The target is a response regulator receiver protein from Petrotogaceae. Its binding site spreads over several helices and the neighbouring strands and loops, mixing hydrophobic patches with charged side chains.

Target sequence: MSKILVVDDEENIRTLIKEELEDAGYEVFCAPNAKKALEILDNNKDIEIICTDIEMPDVNGLELAAEIRKKYSNKKIIFLTAYSHYKSEMASWAADAYVVKSMDLTELIDTIKNLIKIK

The starting design is an 83-residue minibinder: GNPLTPEEEAEEQRLYRRLRGLIAKPLERFQRAFEALERAGPGDPEARERYKEAALALMKVRQKHREEFNTFWLLYQARRRAQ

The two are predicted to dock like this:
């Protein structure tokens, strides 16, 4: 059973994503910020995929991605992005995949399946 | 100062040039598909399908060269934090 970490500072968004991914058959961990995300990764080495919001107040998802690359180079990162913010060339290089954050989580689930296959 | 050694700076520059060349076309395709989806709205099935195809193509290039992209990102962010 693949283990996924969801990082988003909005509790309602984290809960929605957690429930949908659990229904899809994944074990899901949640963090409200980058500091907690790194603590969870240290304690759960078998987490394969991190889904993180780009825009977080203290340490944004781009900075979190760098920390993950430094410590856990084999883990895959999905950025959850809003429609209006996906313009930076460098942001497009930071993660293994990008998914528009929306109420329809089909794209996220499909992306997770594809990243697991590409091992 | 710059936290990267001269060797690390050279590697960052080499990776940037190489990776930019590899990702330019799939990234441009993805950006156009994303903009088209924004204009058409999330309910437009053709725009959604083209967006999904472009996103998958970009993901495949990123994954094929994953170690290089990840190394570049680490060096890039280390340099940015020092500034």
């Amino acid at each position: 059973m693949s283990k996924i970490l969801v990082v988003d500072d909005e509790e309602n968004i984290r809960t929605l994503i957690k429930e949908e991914l659990e229904d899809a058959g994944y074990e899901v961990f949640c963090a409200p910020n980058a500091k907690k995300a790194l603590e969870i990764l240290d304690n759960n080495k078998d987490i394969e995929i991190i889904c993180t919001d780009i825009e977080m107040p203290d340490v944004n998802g781009l900075e979190l991605a760098a920390e993950i690359r430094k410590k856990y180079s084999n883990k895959k990162i999905i950025f959850l992005t809003a429609y209006s913010h996906y313009k930076s060339e460098m942001a497009s290089w930071a993660a293994d995949a990008y998914v528009v954050k929306s109420m329809d989580l089909t794209e996220l689930i499909d992306t997770i399946k594809n990243l697991i296959k590409i091992k | 100062g710059n936290p990267l050694t001269p060797e690390e700076e050279a590697e960052e520059q080499r990776l940037y040039r190489r990776l930019r060349g590899l990702i330019a076309k799939p990234l441009e395709r993805f950006q156009r598909a994303f903009e088209a989806l924004e204009r058409a709205g999330p309910g437009d099935p053709e725009a959604r399908e083209r967006y999904k195809e472009a996103a998958l193509a970009l993901m495949k290039v990123r994954q094929k060269h994953r170690e290089e992209f990840n190394t570049f990102w680490l060096l890039y962010q280390a340099r940015r934090r020092a500034q």

All structures and all verdicts on binding here come from computation, with none measured in an experiment.

At the start, the binder's first helix lies against target residues from Tyr83 to Trp93. Its second helix runs from the target's Asp104 and Glu107, past Leu115 and Asp96, to the helix carrying Ala66 and Arg69. Each step mutates the best binder so far, called the template.

The first step changes tryptophan 73 to phenylalanine, and the result is expected to be a stronger binder. This second-helix tryptophan rests against the target's Leu62, Ala65, Ala66, Met90 and Ala94 and hydrogen-bonds to the Leu62 backbone. Phenylalanine gives up that bond and Met90 but keeps the rest, suggesting that a smaller ring fits this alanine-rich patch more comfortably. The mutation enters the template.

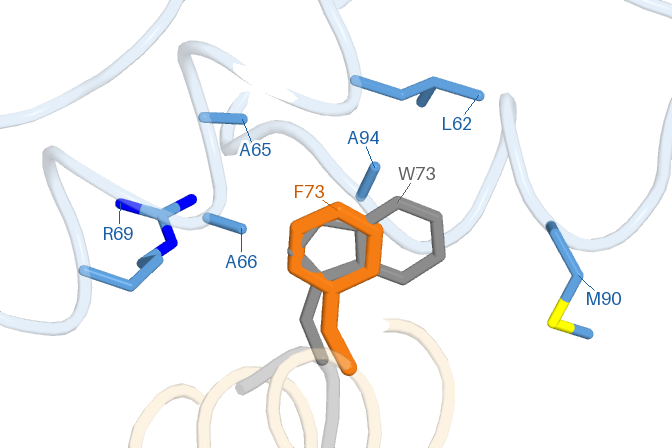
Tryptophan 73 (gray) to phenylalanine (orange), with target residues in blue, including Leu62, Ala65, Ala66, Met90 and Ala94. The close-ups each come from a single predicted structure, whose polar contacts are dashed; the text goes by what most predictions agree on, which may be fewer bonds.

Changing methionine 59 to phenylalanine, also on the second helix, comes out behind in the prediction. The ring keeps methionine's contacts with the target's Ala97, Asn114 and Leu115 and adds Ile118. One turn away, however, binder Gln63 loses contacts with target Lys76, Asp96 and Leu115, so the rigid ring may be crowding its neighbour. The template keeps methionine.

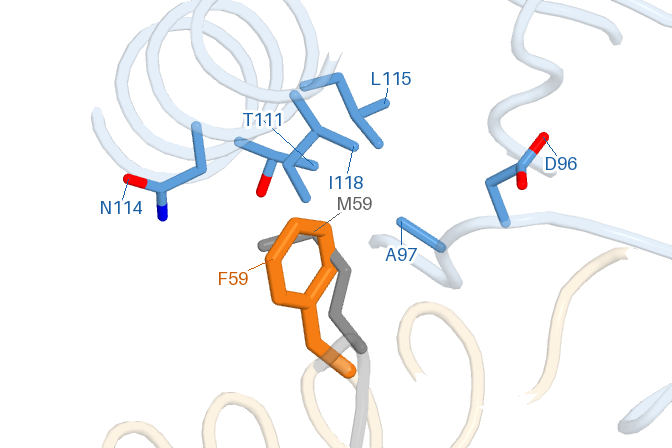
Methionine 59 to phenylalanine, beside target Ala97, Asn114, Leu115 and Ile118.

The next step pairs leucine 27 to lysine with glutamate 38 to methionine, and the prediction is about level with the template. Both first-helix positions loosen: Lys27 only grazes the target's Ser92, where leucine sat snugly, and Met38 lets go of target Tyr83. Those contacts seem dispensable, but the pair is not adopted.

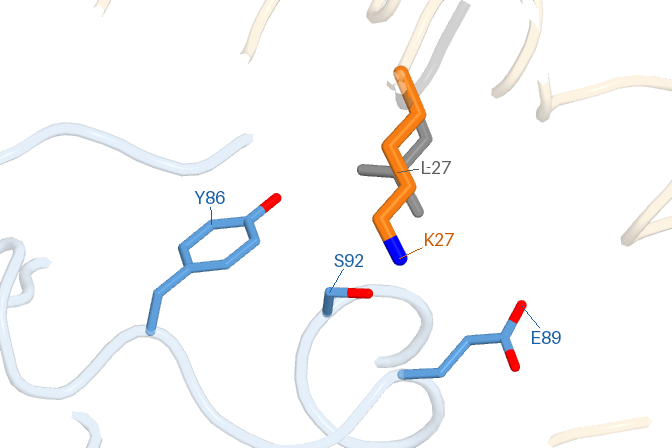
Leucine 27 to lysine, near target Tyr86, Glu89 and Ser92.

Mutating methionine 59 to tyrosine is expected to give a weaker binder. Of methionine's target partners, tyrosine retains only Ala97, and binder Gln63 again parts from target Lys76 and Leu115. Both aromatic replacements disturb the same neighbour, which suggests that this spot suits a flexible hydrophobic chain. Methionine stays.

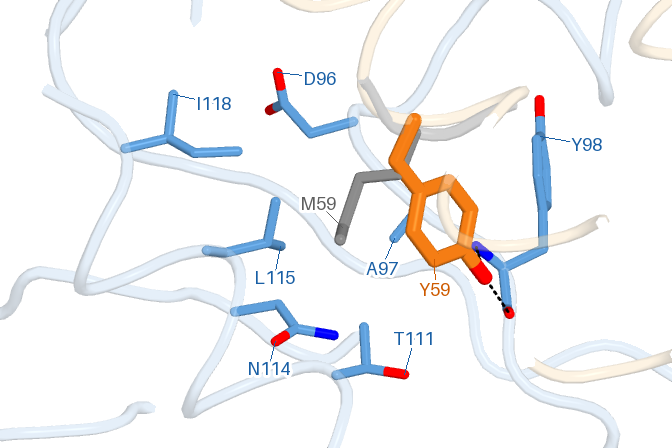
Methionine 59 to tyrosine, with target Ala97, Asn114 and Leu115.

Together, phenylalanine 30 to glutamate and glutamate 49 to arginine come out ahead in the prediction. On the first helix, position 30 trades contact with the target's Tyr86 for a salt bridge, a pairing of opposite charges, with Lys87. Nearby, binder Leu27 gains target Lys87 and Ser88, and binder Phe34 shifts from target Tyr83 to Ser84. Position 49, on the second helix, has no lasting target contact either way. The bridge is a tempting explanation, but this step cannot separate the two mutations. Both are carried forward.

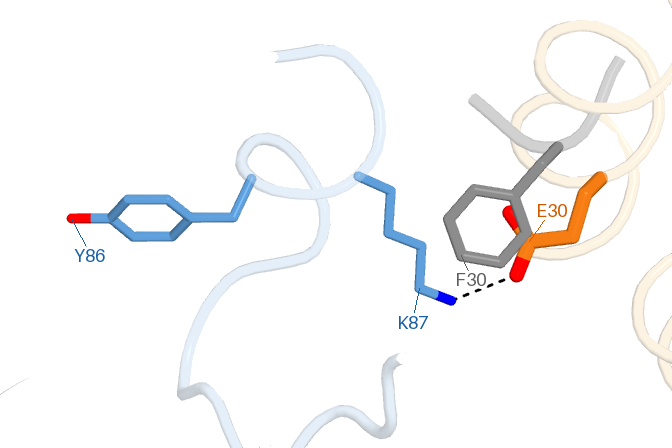
Phenylalanine 30 to glutamate, beside target Tyr86 and Lys87.

Swapping lysine 52 to arginine leaves predicted binding essentially unchanged. Either side chain reaches from the second helix to form a salt bridge with the target's Asp110, so the two positive groups appear interchangeable here. The template retains lysine.

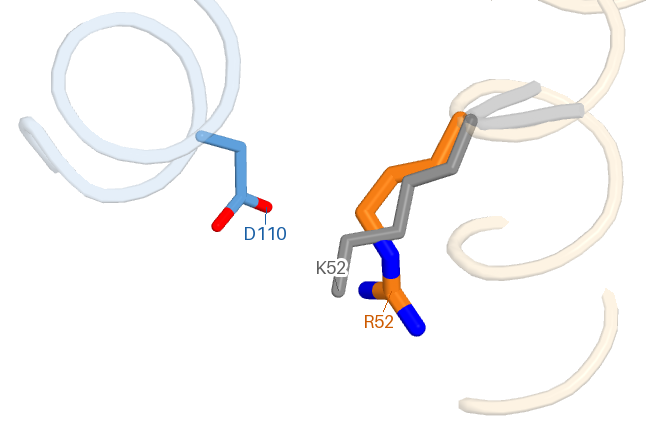
Lysine 52 to arginine, with target Asp110.

Glutamine 31 to glutamate, combined with arginine 81 to alanine, also comes out even in the prediction. Position 31 merely brushes the target around Lys87 before and after. Alanine, near the binder's end, removes a positive charge close to target Lys70, while binder Phe34 loses target Ser84. These effects may be small or may cancel, and neither mutation is kept.

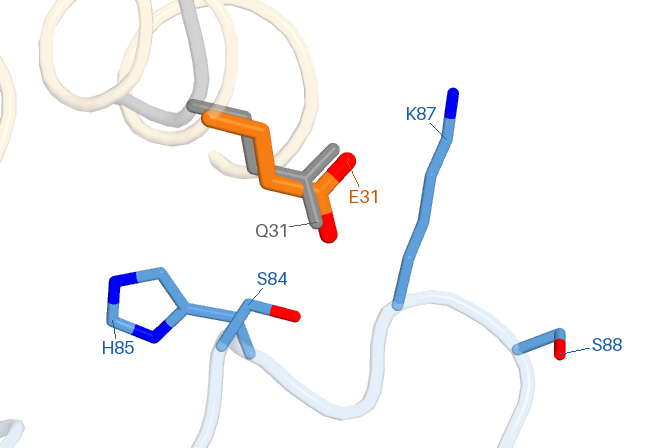
Glutamine 31 to glutamate, near target Ser84, His85, Lys87 and Ser88.

With asparagine 70 to isoleucine, the design is expected to be a stronger binder. This second-helix position loses its hydrogen bond to the target's Arg69 but still leans against that residue. Arginine has a hydrocarbon stem below its charged tip, and covering it with a hydrophobic side chain may be worth more than a hydrogen bond that water can also supply. Ile70 joins the template.

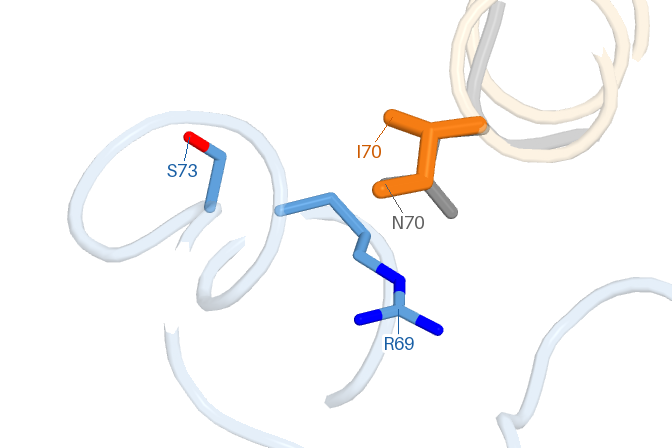
Asparagine 70 to isoleucine, beside target Arg69 and Ser73.

A step combining tyrosine 51 to isoleucine and methionine 59 to valine comes out far behind in the prediction. Tyrosine lies against the target's Met103 and Glu107, and isoleucine holds neither. Methionine in this template spans target Thr111, Asn114, Leu115 and Ile118, whereas valine reaches only Leu115. Both replacements are probably too short, though their shares of the loss are unknown. The pair is discarded.

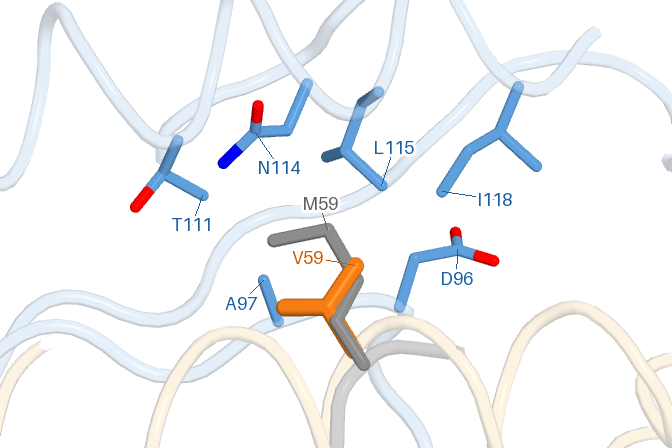
Methionine 59 to valine, with target Thr111, Asn114, Leu115 and Ile118.

Changing tyrosine 16 to aspartate makes little difference to predicted binding. The first-helix tyrosine rests on the target's Met90 and Trp93, which aspartate scarcely reaches. Other binder residues, including Phe72, also cover this patch and may make the ring expendable. Tyr16 remains in the template.

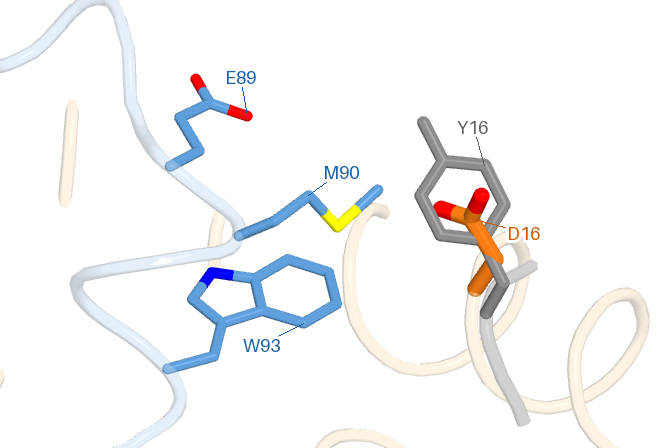
Tyrosine 16 to aspartate, near target Glu89, Met90 and Trp93.

Arginine 66 to asparagine is expected to make a weaker binder. From the second helix, arginine forms a salt bridge with the target's Asp96, lies along Lys76 and hydrogen-bonds to the backbone of Ser73 and Lys75. The shorter, neutral asparagine only skims Asp96. That network apparently outweighs the cost of sitting near the positive target residues Arg69 and Lys76, and arginine is retained.

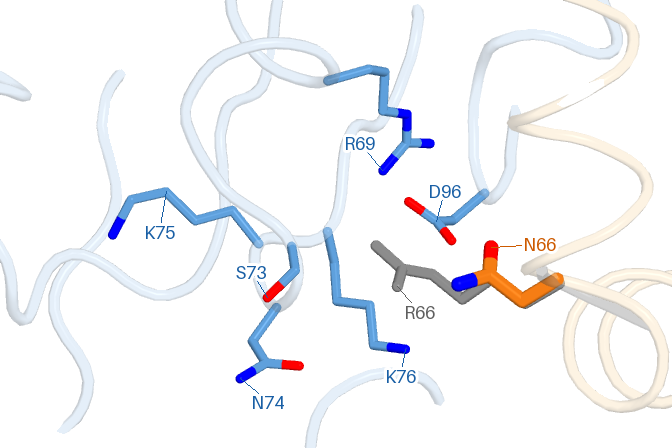
Arginine 66 to asparagine, with target Ser73, Lys75, Lys76 and Asp96.

Mutating phenylalanine 73 to aspartate comes out about level in the prediction. The ring's contacts with the target's Ala65 and Ala66 disappear, but aspartate still touches Ala94 and makes a salt bridge with Arg69. Charge pairing plausibly compensates for the lost hydrophobic contact, so quite different chemistries can serve one position. The template keeps phenylalanine.

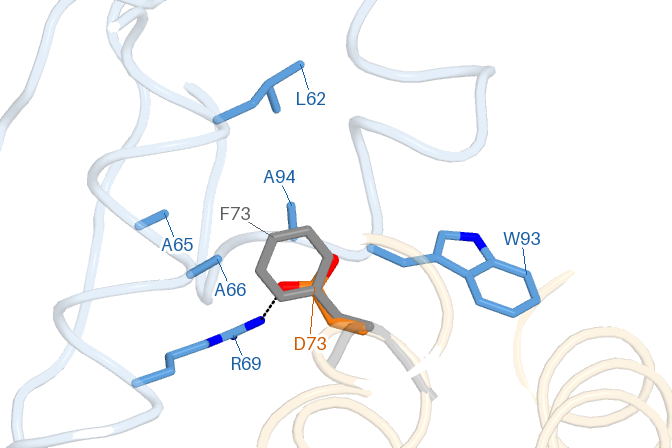
Phenylalanine 73 to aspartate, among target Ala65, Ala66, Arg69 and Ala94.

Tried alone, glutamine 31 to glutamate is expected to bind about as well as the template. A glancing contact with the target's His85 gives way to equally faint ones with Lys87 and Ser88. No salt bridge forms, perhaps because the position is too peripheral, and glutamine stays.

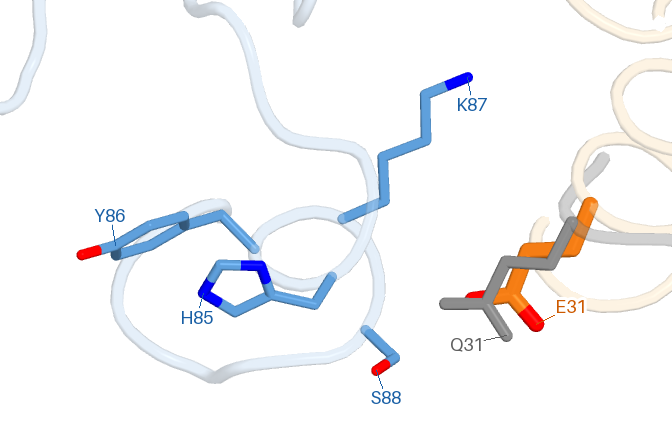
Glutamine 31 to glutamate, alongside target His85, Tyr86, Lys87 and Ser88.

The design with arginine 66 to leucine is expected to be a much weaker binder. Leucine can form neither the salt bridge to the target's Asp96 nor the backbone hydrogen bonds, and binder Gln63 also stops nestling against target Asp96 and Leu115. A hydrophobic group in this polar site seems even less suitable than asparagine. The mutation is dropped.

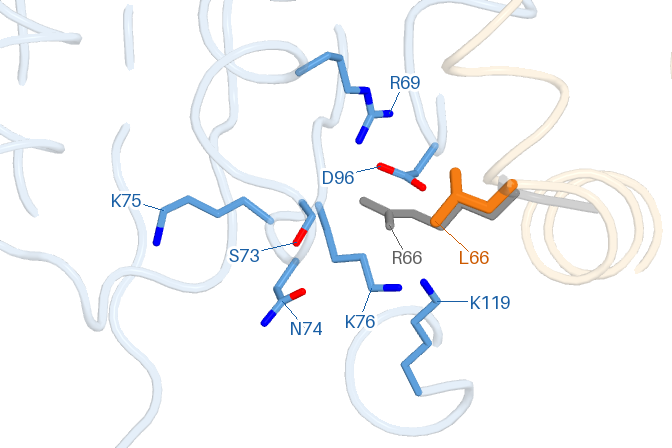
Arginine 66 to leucine, with target Arg69, Ser73, Lys75, Lys76 and Asp96.

Leucine 58 to tyrosine comes out ahead in the prediction. Neither residue at this second-helix position stays in touch with the target, so direct contacts do not explain the gain. Elsewhere, binder Tyr16 settles against target Glu89 and binder Arg62 gains a hydrogen bond to the target's Trp93 backbone, while binder Phe34 leaves target Val100. A small shift in how the helices sit may be responsible. Tyr58 is carried forward.

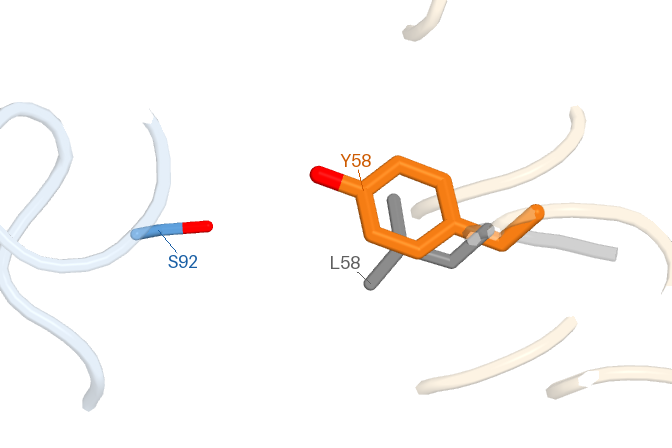
Leucine 58 to tyrosine, with target Ser92.

Pairing glutamate 30 to aspartate with glutamine 77 to histidine yields a predicted draw. Glu30 only grazes the target's Lys87 in this template, and aspartate restores the salt bridge. His77, late in the second helix, keeps glutamine's contact with target Ala66 and adds a hydrogen bond to Glu63. Meanwhile, binder Tyr16 and Arg62 lose hydrogen bonds to target Glu89 and Ser92 respectively, possibly offsetting the gains. The template is unchanged.

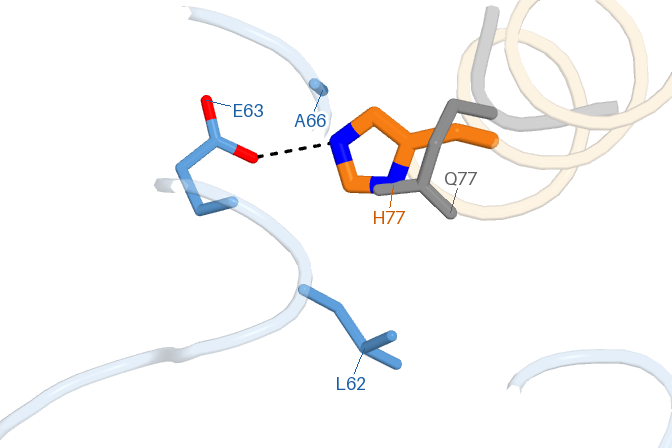
Glutamine 77 to histidine, beside target Leu62, Glu63 and Ala66.

Phenylalanine 34 to glutamine, made together with arginine 66 to asparagine, comes out far behind in the prediction. Gln34 loses the ring's contact with the target's Ser84, and Asn66 reduces arginine's network to a hydrogen bond with target Asp96. Asparagine alone was already a setback on an earlier template, so it probably explains part of this one, and Gln34 may add to it. Neither is adopted.

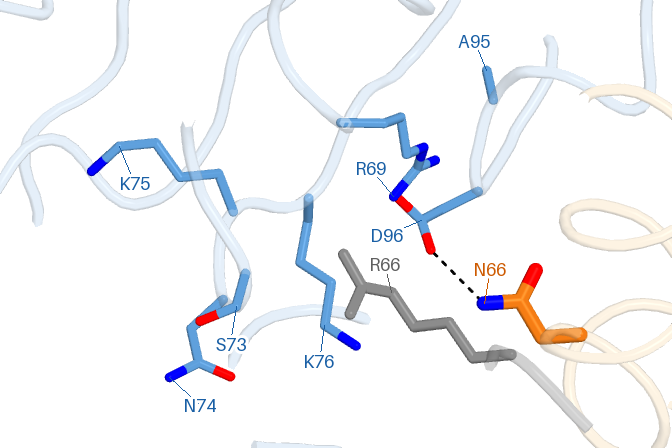
Arginine 66 to asparagine, near target Ser73, Lys75, Lys76, Ala95 and Asp96.

Combining glutamate 30 to phenylalanine with phenylalanine 34 to leucine is expected to give a weaker binder. Position 30 loses its faint contact with the target's Lys87 and finds no steady replacement, while Leu34 leaves target Ser84 and hardly reaches Met103. This stretch of the first helix seems to lose its footing, though either mutation could be the cause. The template stands.

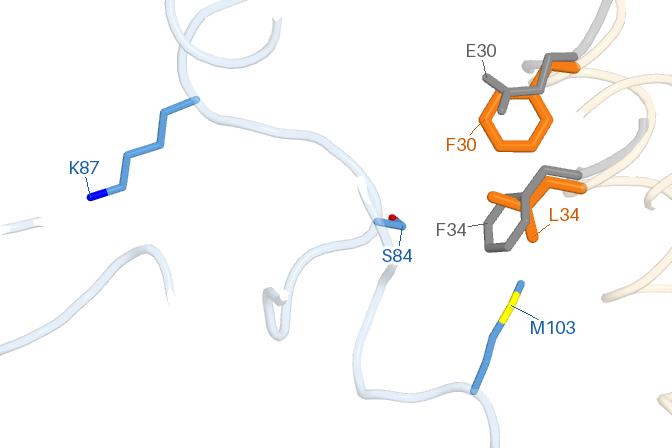
Glutamate 30 to phenylalanine and phenylalanine 34 to leucine, with target Ser84, Lys87 and Met103.

The best design overall carries phenylalanine 30 to glutamate, glutamate 49 to arginine, leucine 58 to tyrosine, asparagine 70 to isoleucine and tryptophan 73 to phenylalanine. It is expected to be a much stronger binder than the starting design, and its interface is modelled with confidence.

Final sequence: GNPLTPEEEAEEQRLYRRLRGLIAKPLEREQRAFEALERAGPGDPEARRRYKEAALAYMKVRQKHREEFITFFLLYQARRRAQ

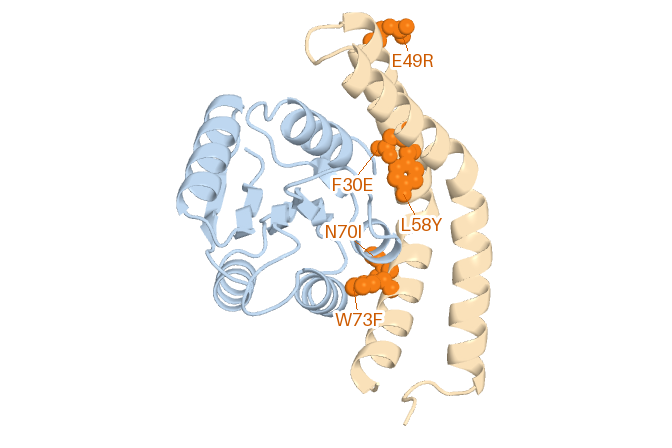
The whole final complex, with the target in pale blue, the binder in pale orange and side chains that differ from the start as orange spheres.

Against this target, the predictions favor a binder anchored by its second helix. Position 66 calls for arginine, which reaches both the target's Asp96 and the backbone of Ser73 and Lys75. Position 59 does best with long, flexible methionine against target Asn114, Leu115 and Ile118, alongside an undisturbed binder Gln63. Hydrophobic isoleucine is preferred at 70, against target Arg69. At 73, phenylalanine is favored over the bulkier tryptophan, and aspartate does about as well as phenylalanine.

Around these positions, the modelled binder surrounds the target's Trp93 with hydrophobic Leu19, Ile23, Phe69 and Phe72, sets Tyr51 against target Glu107, and pairs Arg48 and Lys52 with target Asp104 and Asp110, although no step isolates the worth of those contacts. The predictions also favor Tyr58, apparently indirectly, and Glu30 with Arg49 as a pair. Binder positions 16 and 31 tolerate the acidic replacements tried.

The changes to avoid are shorter, uncharged residues at 66 and aromatic rings at 59. Shrinking Phe34, Tyr51 or Met59 also looks unfavorable in the predictions, though that evidence comes only from paired mutations.